# Nanobody mutations against a ChrR-like cupin

The target is a ChrR-like cupin domain-containing protein from unclassified Candidatus Rokubacteria.

Target sequence: MTDTPPSLFVDVAGRPWQERRPGIHWKVLWEEGDRRAVLMRYAPGAAIPRHRHLGDEQIFVLEGSVTDDTGTCTRGNYARRPPGCVHAVVSPGGALVLAIMTGGTEPVETVARDARHR

Starting nanobody, numbered sequentially along its chain: QVQLQESGGGLVQAGGSLRLSCAASGTISRPVASGWYRQAPGKEREFVATIDRNGEIEYADSVKGRFTISRDNAKNTVYLQMNSLKPEDTAVYYCAVFFIGGTVYASAYTYWGQGTQVTVSS

Computed backbone of the complex, before any changes:
């Protein structure tokens, strides 16, 4: 009689990897509106150029590590990218990362200074 | 331009030790991470060890307890001490350094060395 939403169980091995950028693949575990959980795989040396997070991102590192300007998140550890966080990321040894995120990111790599002129 | 020079490779008996060095020149900033990779004939290049700017270290499972990465920031040099070598460690070993740019056009850059041969005879 009750219509409570059931648990979601995901067969992660059965999901295909999808390329997001060179050396970075992911599997979408679930997605609702602007919220999603993904499993991300970084090949050794893979990188994400400097970007700004528009919403929150939480990560847990399952294997390997990811490194930004200020530090490294290693296996068994957690990192949070709050809204407005700006960084670039590299994974020197490769990584497998669970990411839960709201909103998206925007690139920060080509801000023109000449838009302000005196 | 960053240039990397590896040295210290050679032929060694199983159970032996070697120490690899990777000297970096041409950089005005410190890398966010430096590391060692290897490629055996007919195989893909694989991760061996890395050390980040803050001293966080990661090893491939196959080398844990036998290999030690370290660095000397004054000499811009990264080392790989390889102990208890096995024939399976035979490969060309490459150094890599990773940068995240600190200017308006920040991006991630990787520079690779030319490699040094390590051969472990049984």
């Amino acid at each position: 009689m009750t219509d409570t939403p059931p648990s979601l169980f995901v067969d992660v091995a059965g999901r295909p990897w999808q390329e997001r950028r060179p050396g970075i693949h992911w599997k979408v575990l679930w997605e609702e509106g602007d919220r999603r959980a993904v499993l991300m795989r970084y090949a050794p040396g893979a990188a994400i150029p400097r970007h700004r997070h528009l919403g929150d991102e939480q990560i847990f590192v399952l294997e390997g590590s990811v490194t930004d300007d200020t530090g490294t998140c290693t296996r068994g550890n957690y990192a949070r990218r709050p809204p407005g966080c700006v960084h670039a990321v590299v994974s020197p040894g490769g990584a497998l990362v669970l990411a839960i995120m709201t909103g998206g990111t925007e690139p920060v790599e080509t801000v023109a200074r000449d838009a302000r002129h005196r | 331009q960053v240039q990397l020079q590896e040295s210290g490779g050679g032929l060694v008996q199983a159970g032996g030790s070697l120490r690899l060095s990777c000297a970096a020149s041409g950089t005005i900033s410190r890398p966010v991470a430096s590391g060692w990779y290897r490629q055996a004939p007919g195989k893909e290049r694989e991760f061996v060890a890395t050390i980040d700017r803050n001293g966080e270290i990661e090893y491939a499972d196959s080398v844990k307890g036998r290999f030690t990465i370290s660095r000397d920031n004054a000499k811009n040099t990264v080392y790989l001490q390889m102990n208890s070598l096995k024939p399976e460690d035979t490969a060309v070993y490459y150094c890599a350094v990773f940068f995240i740019g600190g200017t308006v056009y920040a991006s991630a850059y990787t520079y690779w060395g030319q490699g040094t041969q390590v051969t472990v005879s049984s």

All structures and mutation effects here come from computational prediction, and none is measured.

## Candidate 1: V32A and T110R

What V32A and T110R do, basically, is leave predicted binding about as it was. In CDR1, V32 rests against target T67, while the smaller alanine only grazes T67 and D69. In CDR3, arginine turns a faint contact with target G45 into a hydrogen bond to its backbone. Loss and gain may cancel. The starting nanobody remains the template, the best design so far.

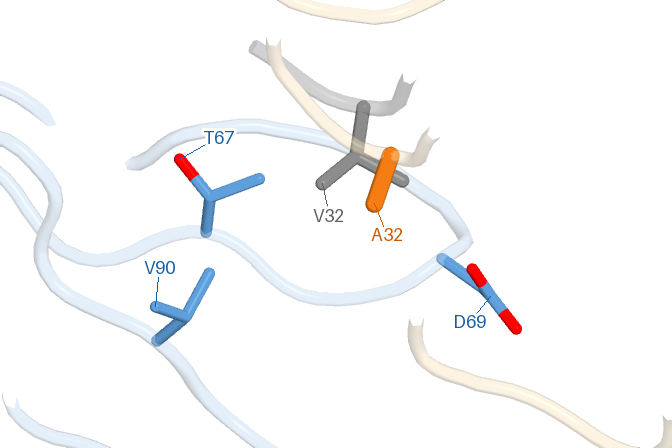
V32A beside target T67, D69 and V90, with the old side chain gray, the new one orange and target residues blue. Here and below, any dashes link polar atoms that lie close in one sampled model; only those that persist from model to model count as bonds in the text.

## Candidate 2: V32N, E58D and Y105P

Once V32N, E58D and Y105P are in the sequence, predicted affinity is lower. In the template, V32 meets target T67, E58 meets target G64 and S65, and Y105 meets target T110. The candidate cannot be placed reliably, so its contacts are unknown. Proline may distort CDR3, but its effect is not isolated.

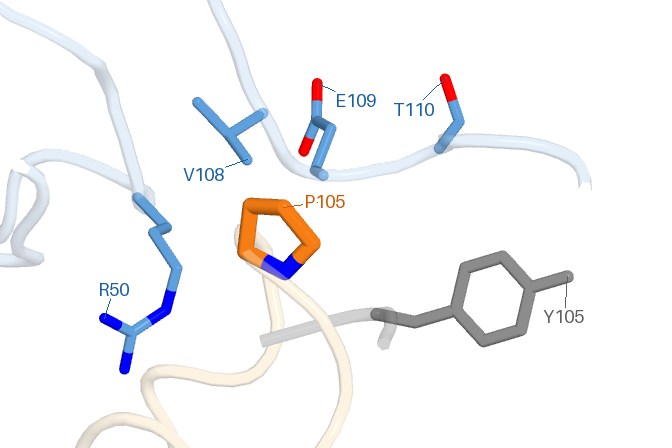
Y105P, laid onto the earlier design's pose, with target R50, V108, E109 and T110.

## Candidate 3: F98M and Y105T

Should the binder carry F98M and Y105T, its affinity is expected to fall. CDR3 gives up the ring of F98, which lies against target G45, V90 and P92, and that of Y105, against target T110. Losing this broad contact surface plausibly hurts, though there is no dependable pose to check.

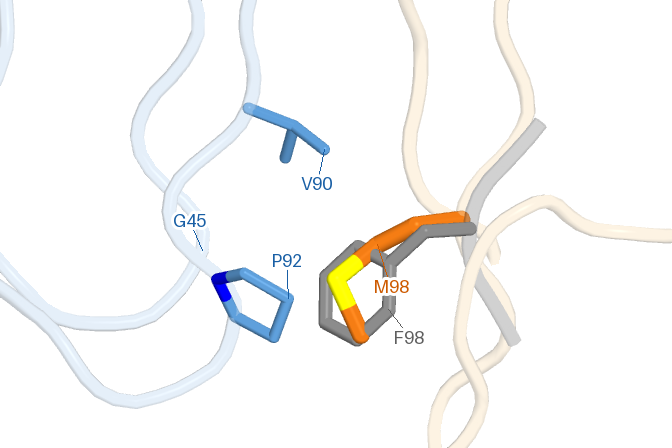
F98M with target G45, V90 and P92.

## Candidate 4: N54S and E56V

The modelled effect of N54S and E56V is improved target engagement relative to the template. In CDR2, N54 brushes target T70 and G71, whereas serine has no lasting contact. E56 skims target T74, and valine skims both T72 and T74. Valine may suit the threonine methyl groups better than a charge does, but such light contacts explain little. Both mutations enter the template.

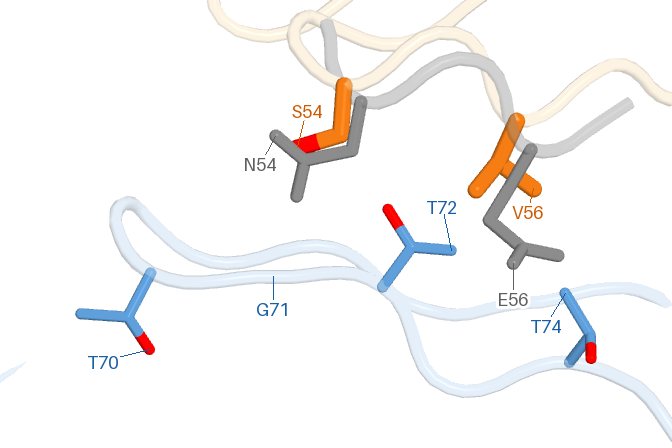
E56V and N54S with target T70, G71, T72 and T74.

## Candidate 5: F98W, I100L and G102R

What F98W, I100L and G102R do together is boost predicted binding. All sit in CDR3. Tryptophan keeps target V90 and P92 but leaves G45, and leucine adds target V90 to the D68 and A88 that isoleucine touched. Arginine reaches target R50, where glycine had no stable partner.

The binder shifts, bringing framework F47 onto target P92 and taking V32 off target T67. Better coverage of the nonpolar V90 and P92 patch is a reasonable explanation, though no single mutation can be credited. All three are carried forward.

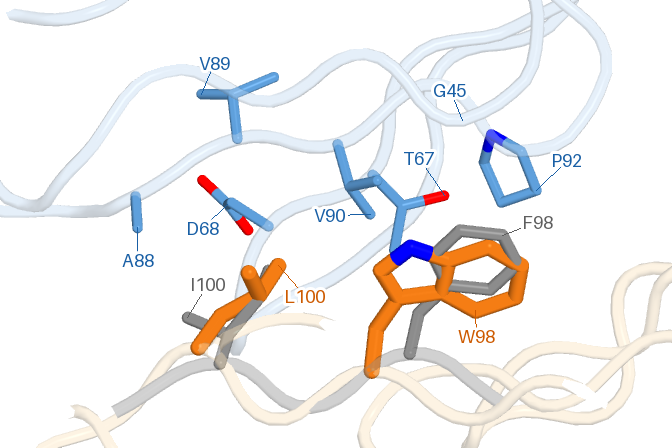
I100L and F98W with target residues including D68, A88, V90 and P92.

## Candidate 6: T50V

With T50V in the sequence, computed affinity is essentially unchanged. Threonine and valine are similar in shape, and either rests on target P92 from this CDR2 position, suggesting that the hydroxyl is dispensable. A shifted pose adds CDR3 contacts with target A47, R50 and P107 without evident benefit. The template keeps T50.

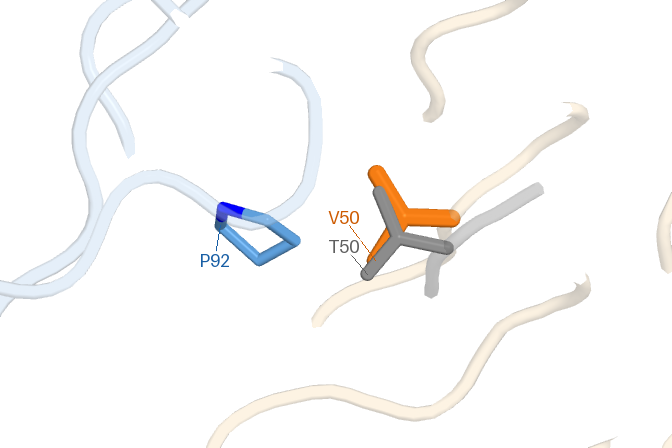
T50V beside target P92.

## Candidate 7: Y105W

Should the binder carry Y105W, its affinity is predicted to drop. In this template, Y105 only brushes target A112, and tryptophan touches target E109 just as lightly. The pose moves and gains contacts with target A47, R50 and T67, so the contacts do not explain the decline. Y105 stays.

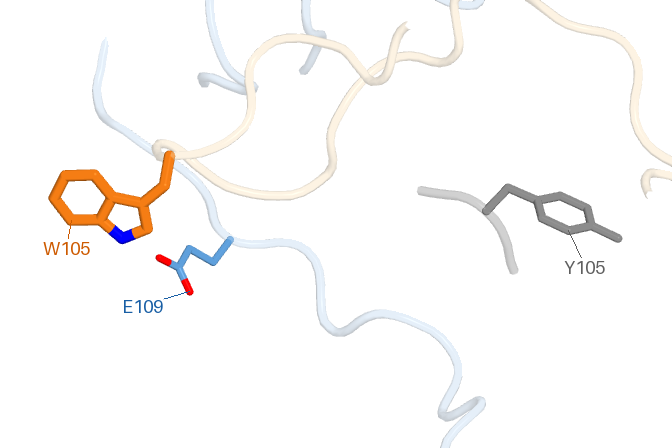
Y105W near target E109, with the old binder laid onto the new pose.

## Candidate 8: T103L

For T103L, modelled target engagement is comparable to the template's. Neither residue at this CDR3 position holds a consistent contact with the target, so the added nonpolar surface probably has nothing to bury against. The mutation is not kept.

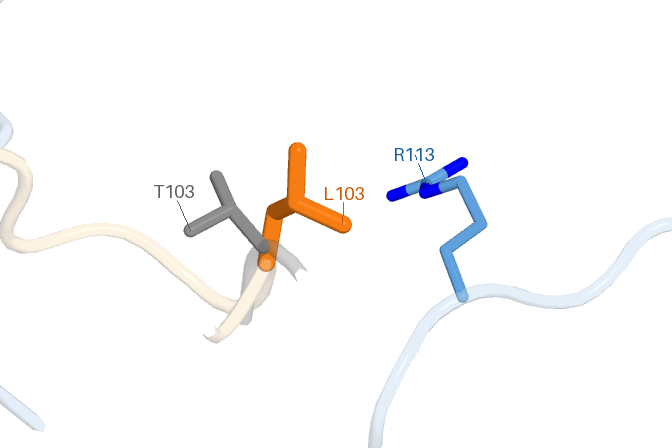
T103L with target R113.

## Candidate 9: D52E, Y105H and S107D

What D52E, Y105H and S107D do is sharply reduce predicted binding. In CDR2, D52 hydrogen-bonds to target T72, and the longer glutamate also reaches S65 and T67. However, the pose shifts, binder positions 105 and 107 lose their light touch on target A112, and F47 leaves target P92. The extra hydrogen bonds apparently cannot offset the other changes.

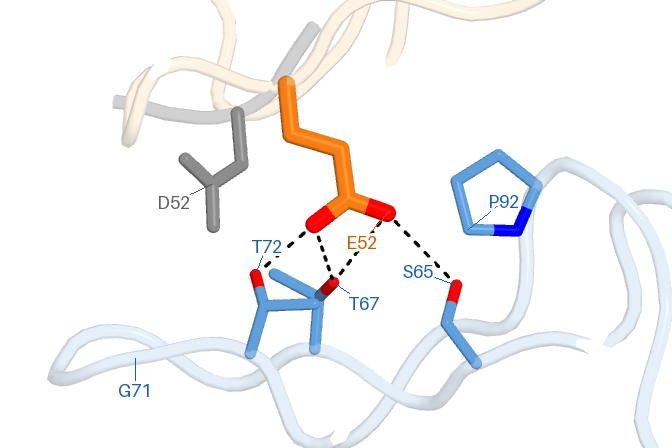
D52E with target S65, T67, G71, T72 and P92.

## Candidate 10: A33V and W98A

Once A33V and W98A are present, predicted affinity is far lower. A33 in CDR1 only grazes target P92, while W98 covers target V90 and P92. No trustworthy pose emerges for the candidate. Stripping the large ring from that patch is the likelier cause, although valine may contribute.

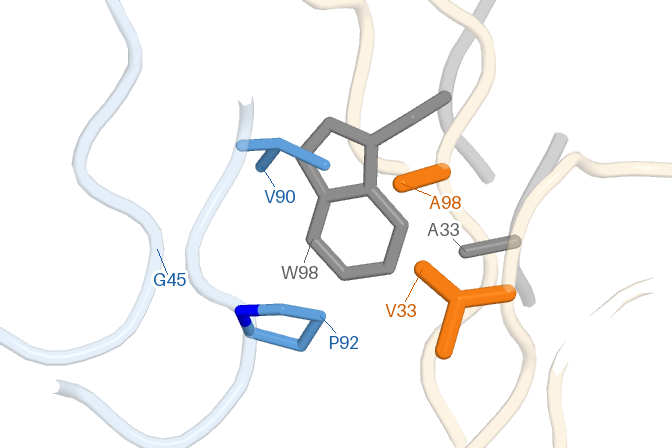
W98A and A33V with target G45, V90 and P92.

## Candidate 11: A33L and E58D

Should the binder carry A33L and E58D, its affinity is expected to rise. Where alanine scarcely reached target P92, leucine lies against both P92 and T67, plausibly filling a gap. The shorter acid at binder position 58 keeps the hydrogen bond to target S65 and rests on that residue instead of G64.

The pose adjusts, settling framework Y37 against target P92 and D52 more closely against target T72. Both mutations join the template. E58D also appeared in the weaker candidate 2, so its own contribution is uncertain.

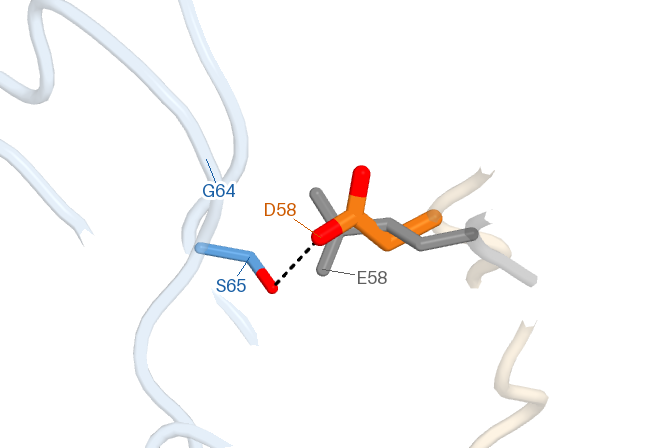
E58D with target G64 and S65.

## Candidate 12: L33Y, T50I and Y111T

The modelled effect of L33Y, T50I and Y111T is greatly reduced engagement. Binder positions 33 and 50 still touch target P92, but tyrosine loses leucine's contact with target T67, and Y37 and W98 no longer press against P92. The larger side chains may crowd their neighbours off the proline. In CDR3, Y111T also removes a faint contact with target R116.

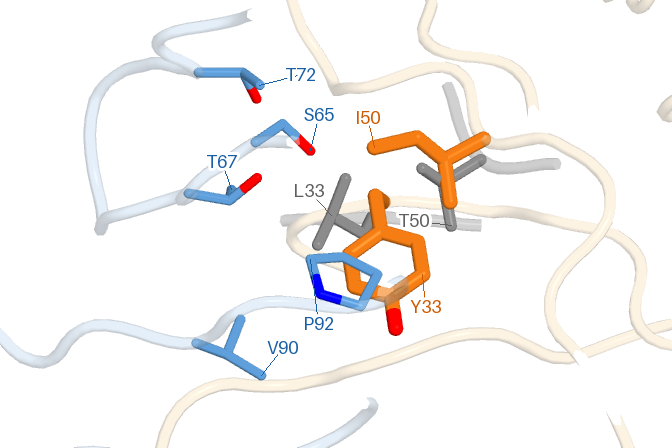
L33Y and T50I with target S65, T67, T72, V90 and P92.

## Candidate 13: T50P and V104I

What T50P and V104I do, basically, is cut predicted binding severely. Proline loses threonine's contact with target P92 and, lacking a backbone NH, may disturb the local fold. In CDR3, isoleucine firms up valine's glancing contacts with target P107 and V108. Neither this nor a new salt bridge from binder D61 to target R75 rescues the candidate.

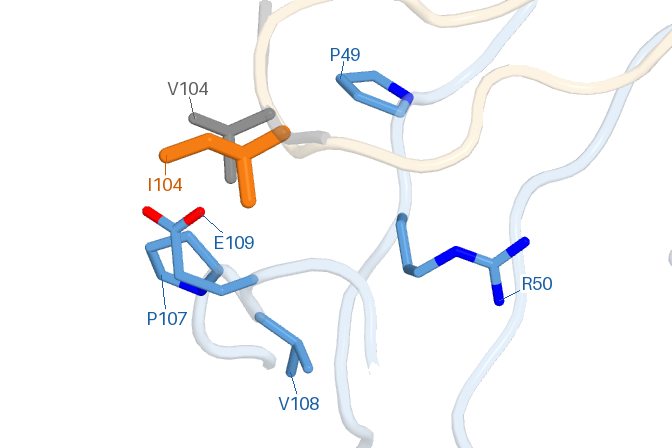
V104I with target P49, R50, P107, V108 and E109.

## Candidate 14: R102Y and Y109L

Once R102Y and Y109L are in the sequence, computed affinity is about the same. A backbone hydrogen bond between R102 and target T110 gives way to a slight touch, and leucine in CDR3 loses the contact Y109 makes with target H117. The contacts do not show why these losses are tolerated. The template is unchanged.

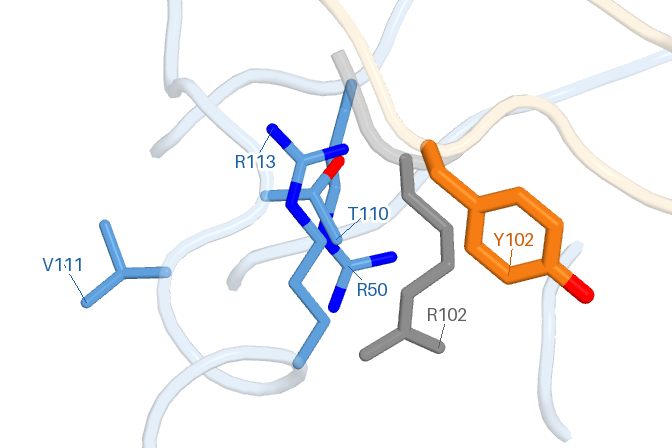
R102Y with target R50, T110, V111 and R113.

## Candidate 15: T50R and V56L

Should the binder carry T50R and V56L, its predicted affinity falls steeply. Leucine rests on target T72, as valine now does. Arginine, however, abandons target P92 and only skims target S65. Y37 and F47 also lose their hold on P92, including Y37's hydrogen bond to its backbone. A long, charged side chain probably fits poorly in this compact, largely nonpolar cluster.

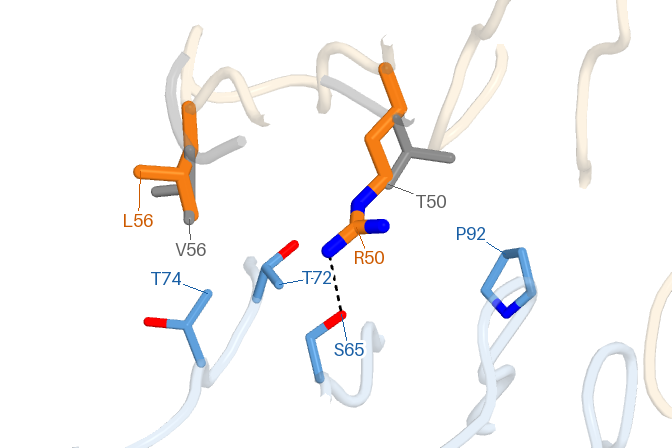
V56L and T50R with target S65, T72, T74 and P92.

## Candidate 16: L33S and Y111I

With L33S and Y111I, modelled engagement is reduced relative to the template. Serine only grazes target P92, where leucine spanned T67 and P92, and binder F47 and T50 slip off the proline too. Isoleucine loses Y111's faint contact with target R116. Serine seems too small and polar to fill leucine's space, though the two effects cannot be separated.

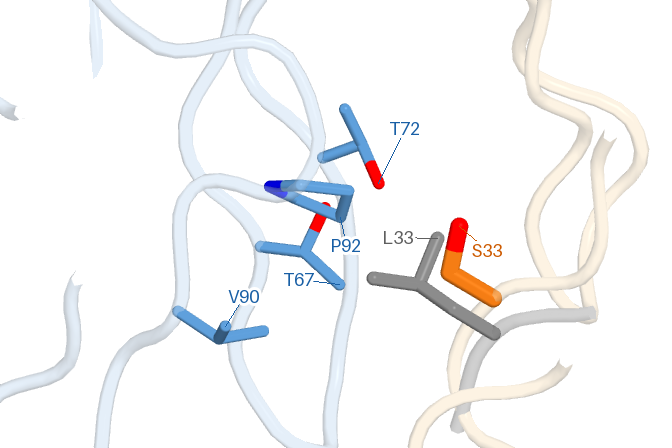
L33S with target T67, T72, V90 and P92.

## Candidate 17: Y109V

What Y109V does is weaken predicted binding drastically. Y109 lies against target H117, and the valine candidate has no reliable placement. Losing H117 seems an insufficient explanation, since candidate 14 loses it without a net penalty. Valine's branching next to the backbone may disturb CDR3 where leucine does not, or R102Y may have compensated in that candidate.

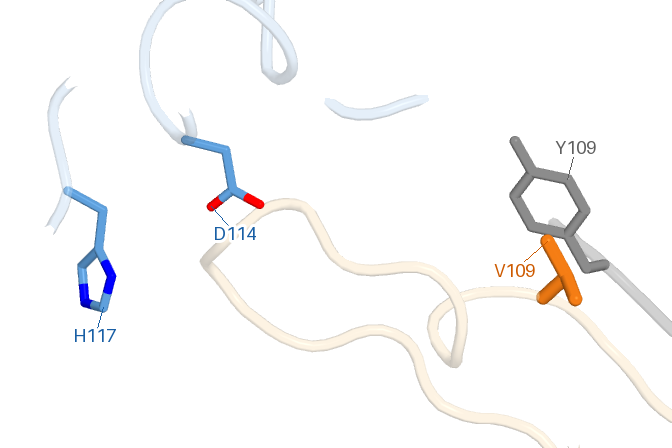
Y109V with target D114 and H117.

## Candidate 18: G101P

Once G101P is in the sequence, predicted affinity is higher. Glycine's backbone hydrogen bond to target R50 dwindles to a light touch, and L100 leaves target A88. Further along CDR3, however, V104 settles against target V111 with a backbone-to-backbone hydrogen bond, and S107 hydrogen-bonds to target T110. Proline restricts the backbone and may favor a loop shape that makes these contacts. G101P enters the template.

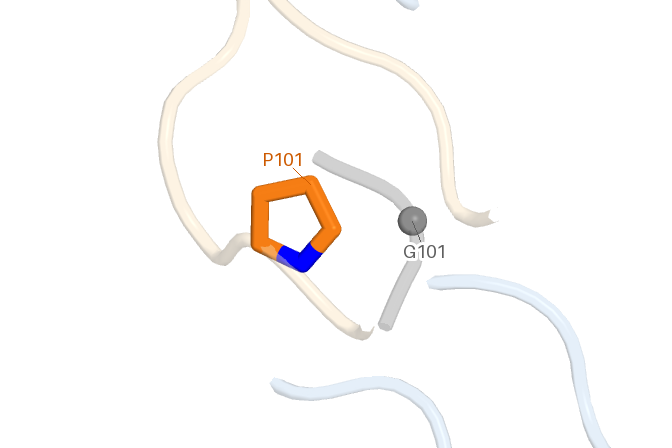
G101P with the old binder laid onto the new pose and no target residue close enough to draw.

## Candidate 19: D58S and R102Q

Should the binder carry D58S and R102Q, its affinity is expected to fall sharply. Serine keeps the hydrogen bond to target S65 but fits against it less closely. In this template R102 forms a salt bridge with target D69, which neutral glutamine cannot replace, and Q102 merely brushes target R50. W98 also loses target V90, and V104 its backbone bond to target V111. The charge pair may help hold CDR3 in place, and neither mutation is kept.

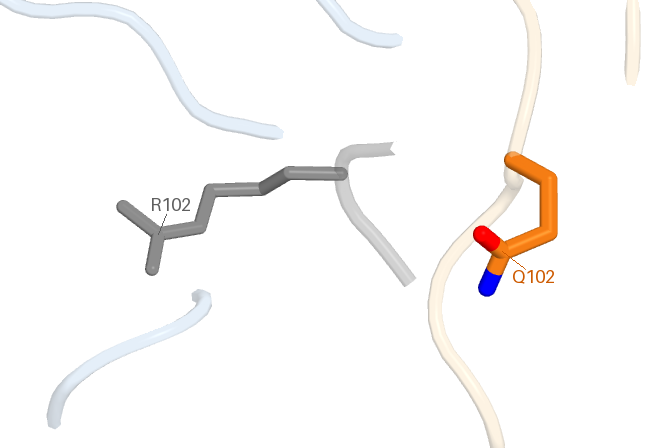
R102Q with the old binder laid onto the new pose and no target residue near enough to show.

## The final design

The best design overall is candidate 18, predicted to bind far better than the starting nanobody. It carries A33L, N54S, E56V, E58D, F98W, I100L, G101P and G102R, and its interface is modelled with confidence.

Final sequence: QVQLQESGGGLVQAGGSLRLSCAASGTISRPVLSGWYRQAPGKEREFVATIDRSGVIDYADSVKGRFTISRDNAKNTVYLQMNSLKPEDTAVYYCAVWFLPRTVYASAYTYWGQGTQVTVSS

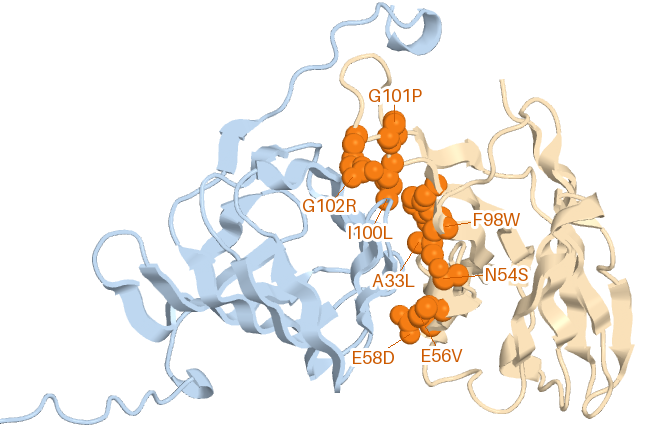
The whole final complex, with the target pale blue, the binder pale orange and side chains that differ from the start as orange spheres.

## What this target wants from a binder

The predictions favor a snug, mostly nonpolar enclosure of target P92 and V90. Binder L33, Y37, F47, T50 and W98 surround the proline, while W98 and L100 cover the valine. The favored designs have leucine at 33 and 100, a large aromatic at 98, and a small branched residue at 50, where threonine and valine perform alike.

Along the target's polar strands, the predictions favor short hydrogen-bonding side chains, with binder D52 on target T72 and D58 on target S65, and nonpolar V56 alongside T72. In CDR3 they favor proline at 101, the only gain isolated by a single mutation. The loop then meets target R50, T110 and V111, largely through backbone hydrogen bonds. Binder R102 pairs with target D69 in this arrangement, although tyrosine was tolerated there, together with Y109L, before the proline arrived.

The clearest mutations to avoid are Y105W and especially Y109V, each of which lowers predicted affinity alone. Evidence from combined mutations also argues, less directly, against isoleucine, proline or arginine at binder position 50, serine or tyrosine at 33, losing the ring at 98, other replacements of Y105, and D58S with R102Q. Above all, the predictions favor preserving the cluster around target P92 over adding hydrogen bonds or salt bridges at its expense.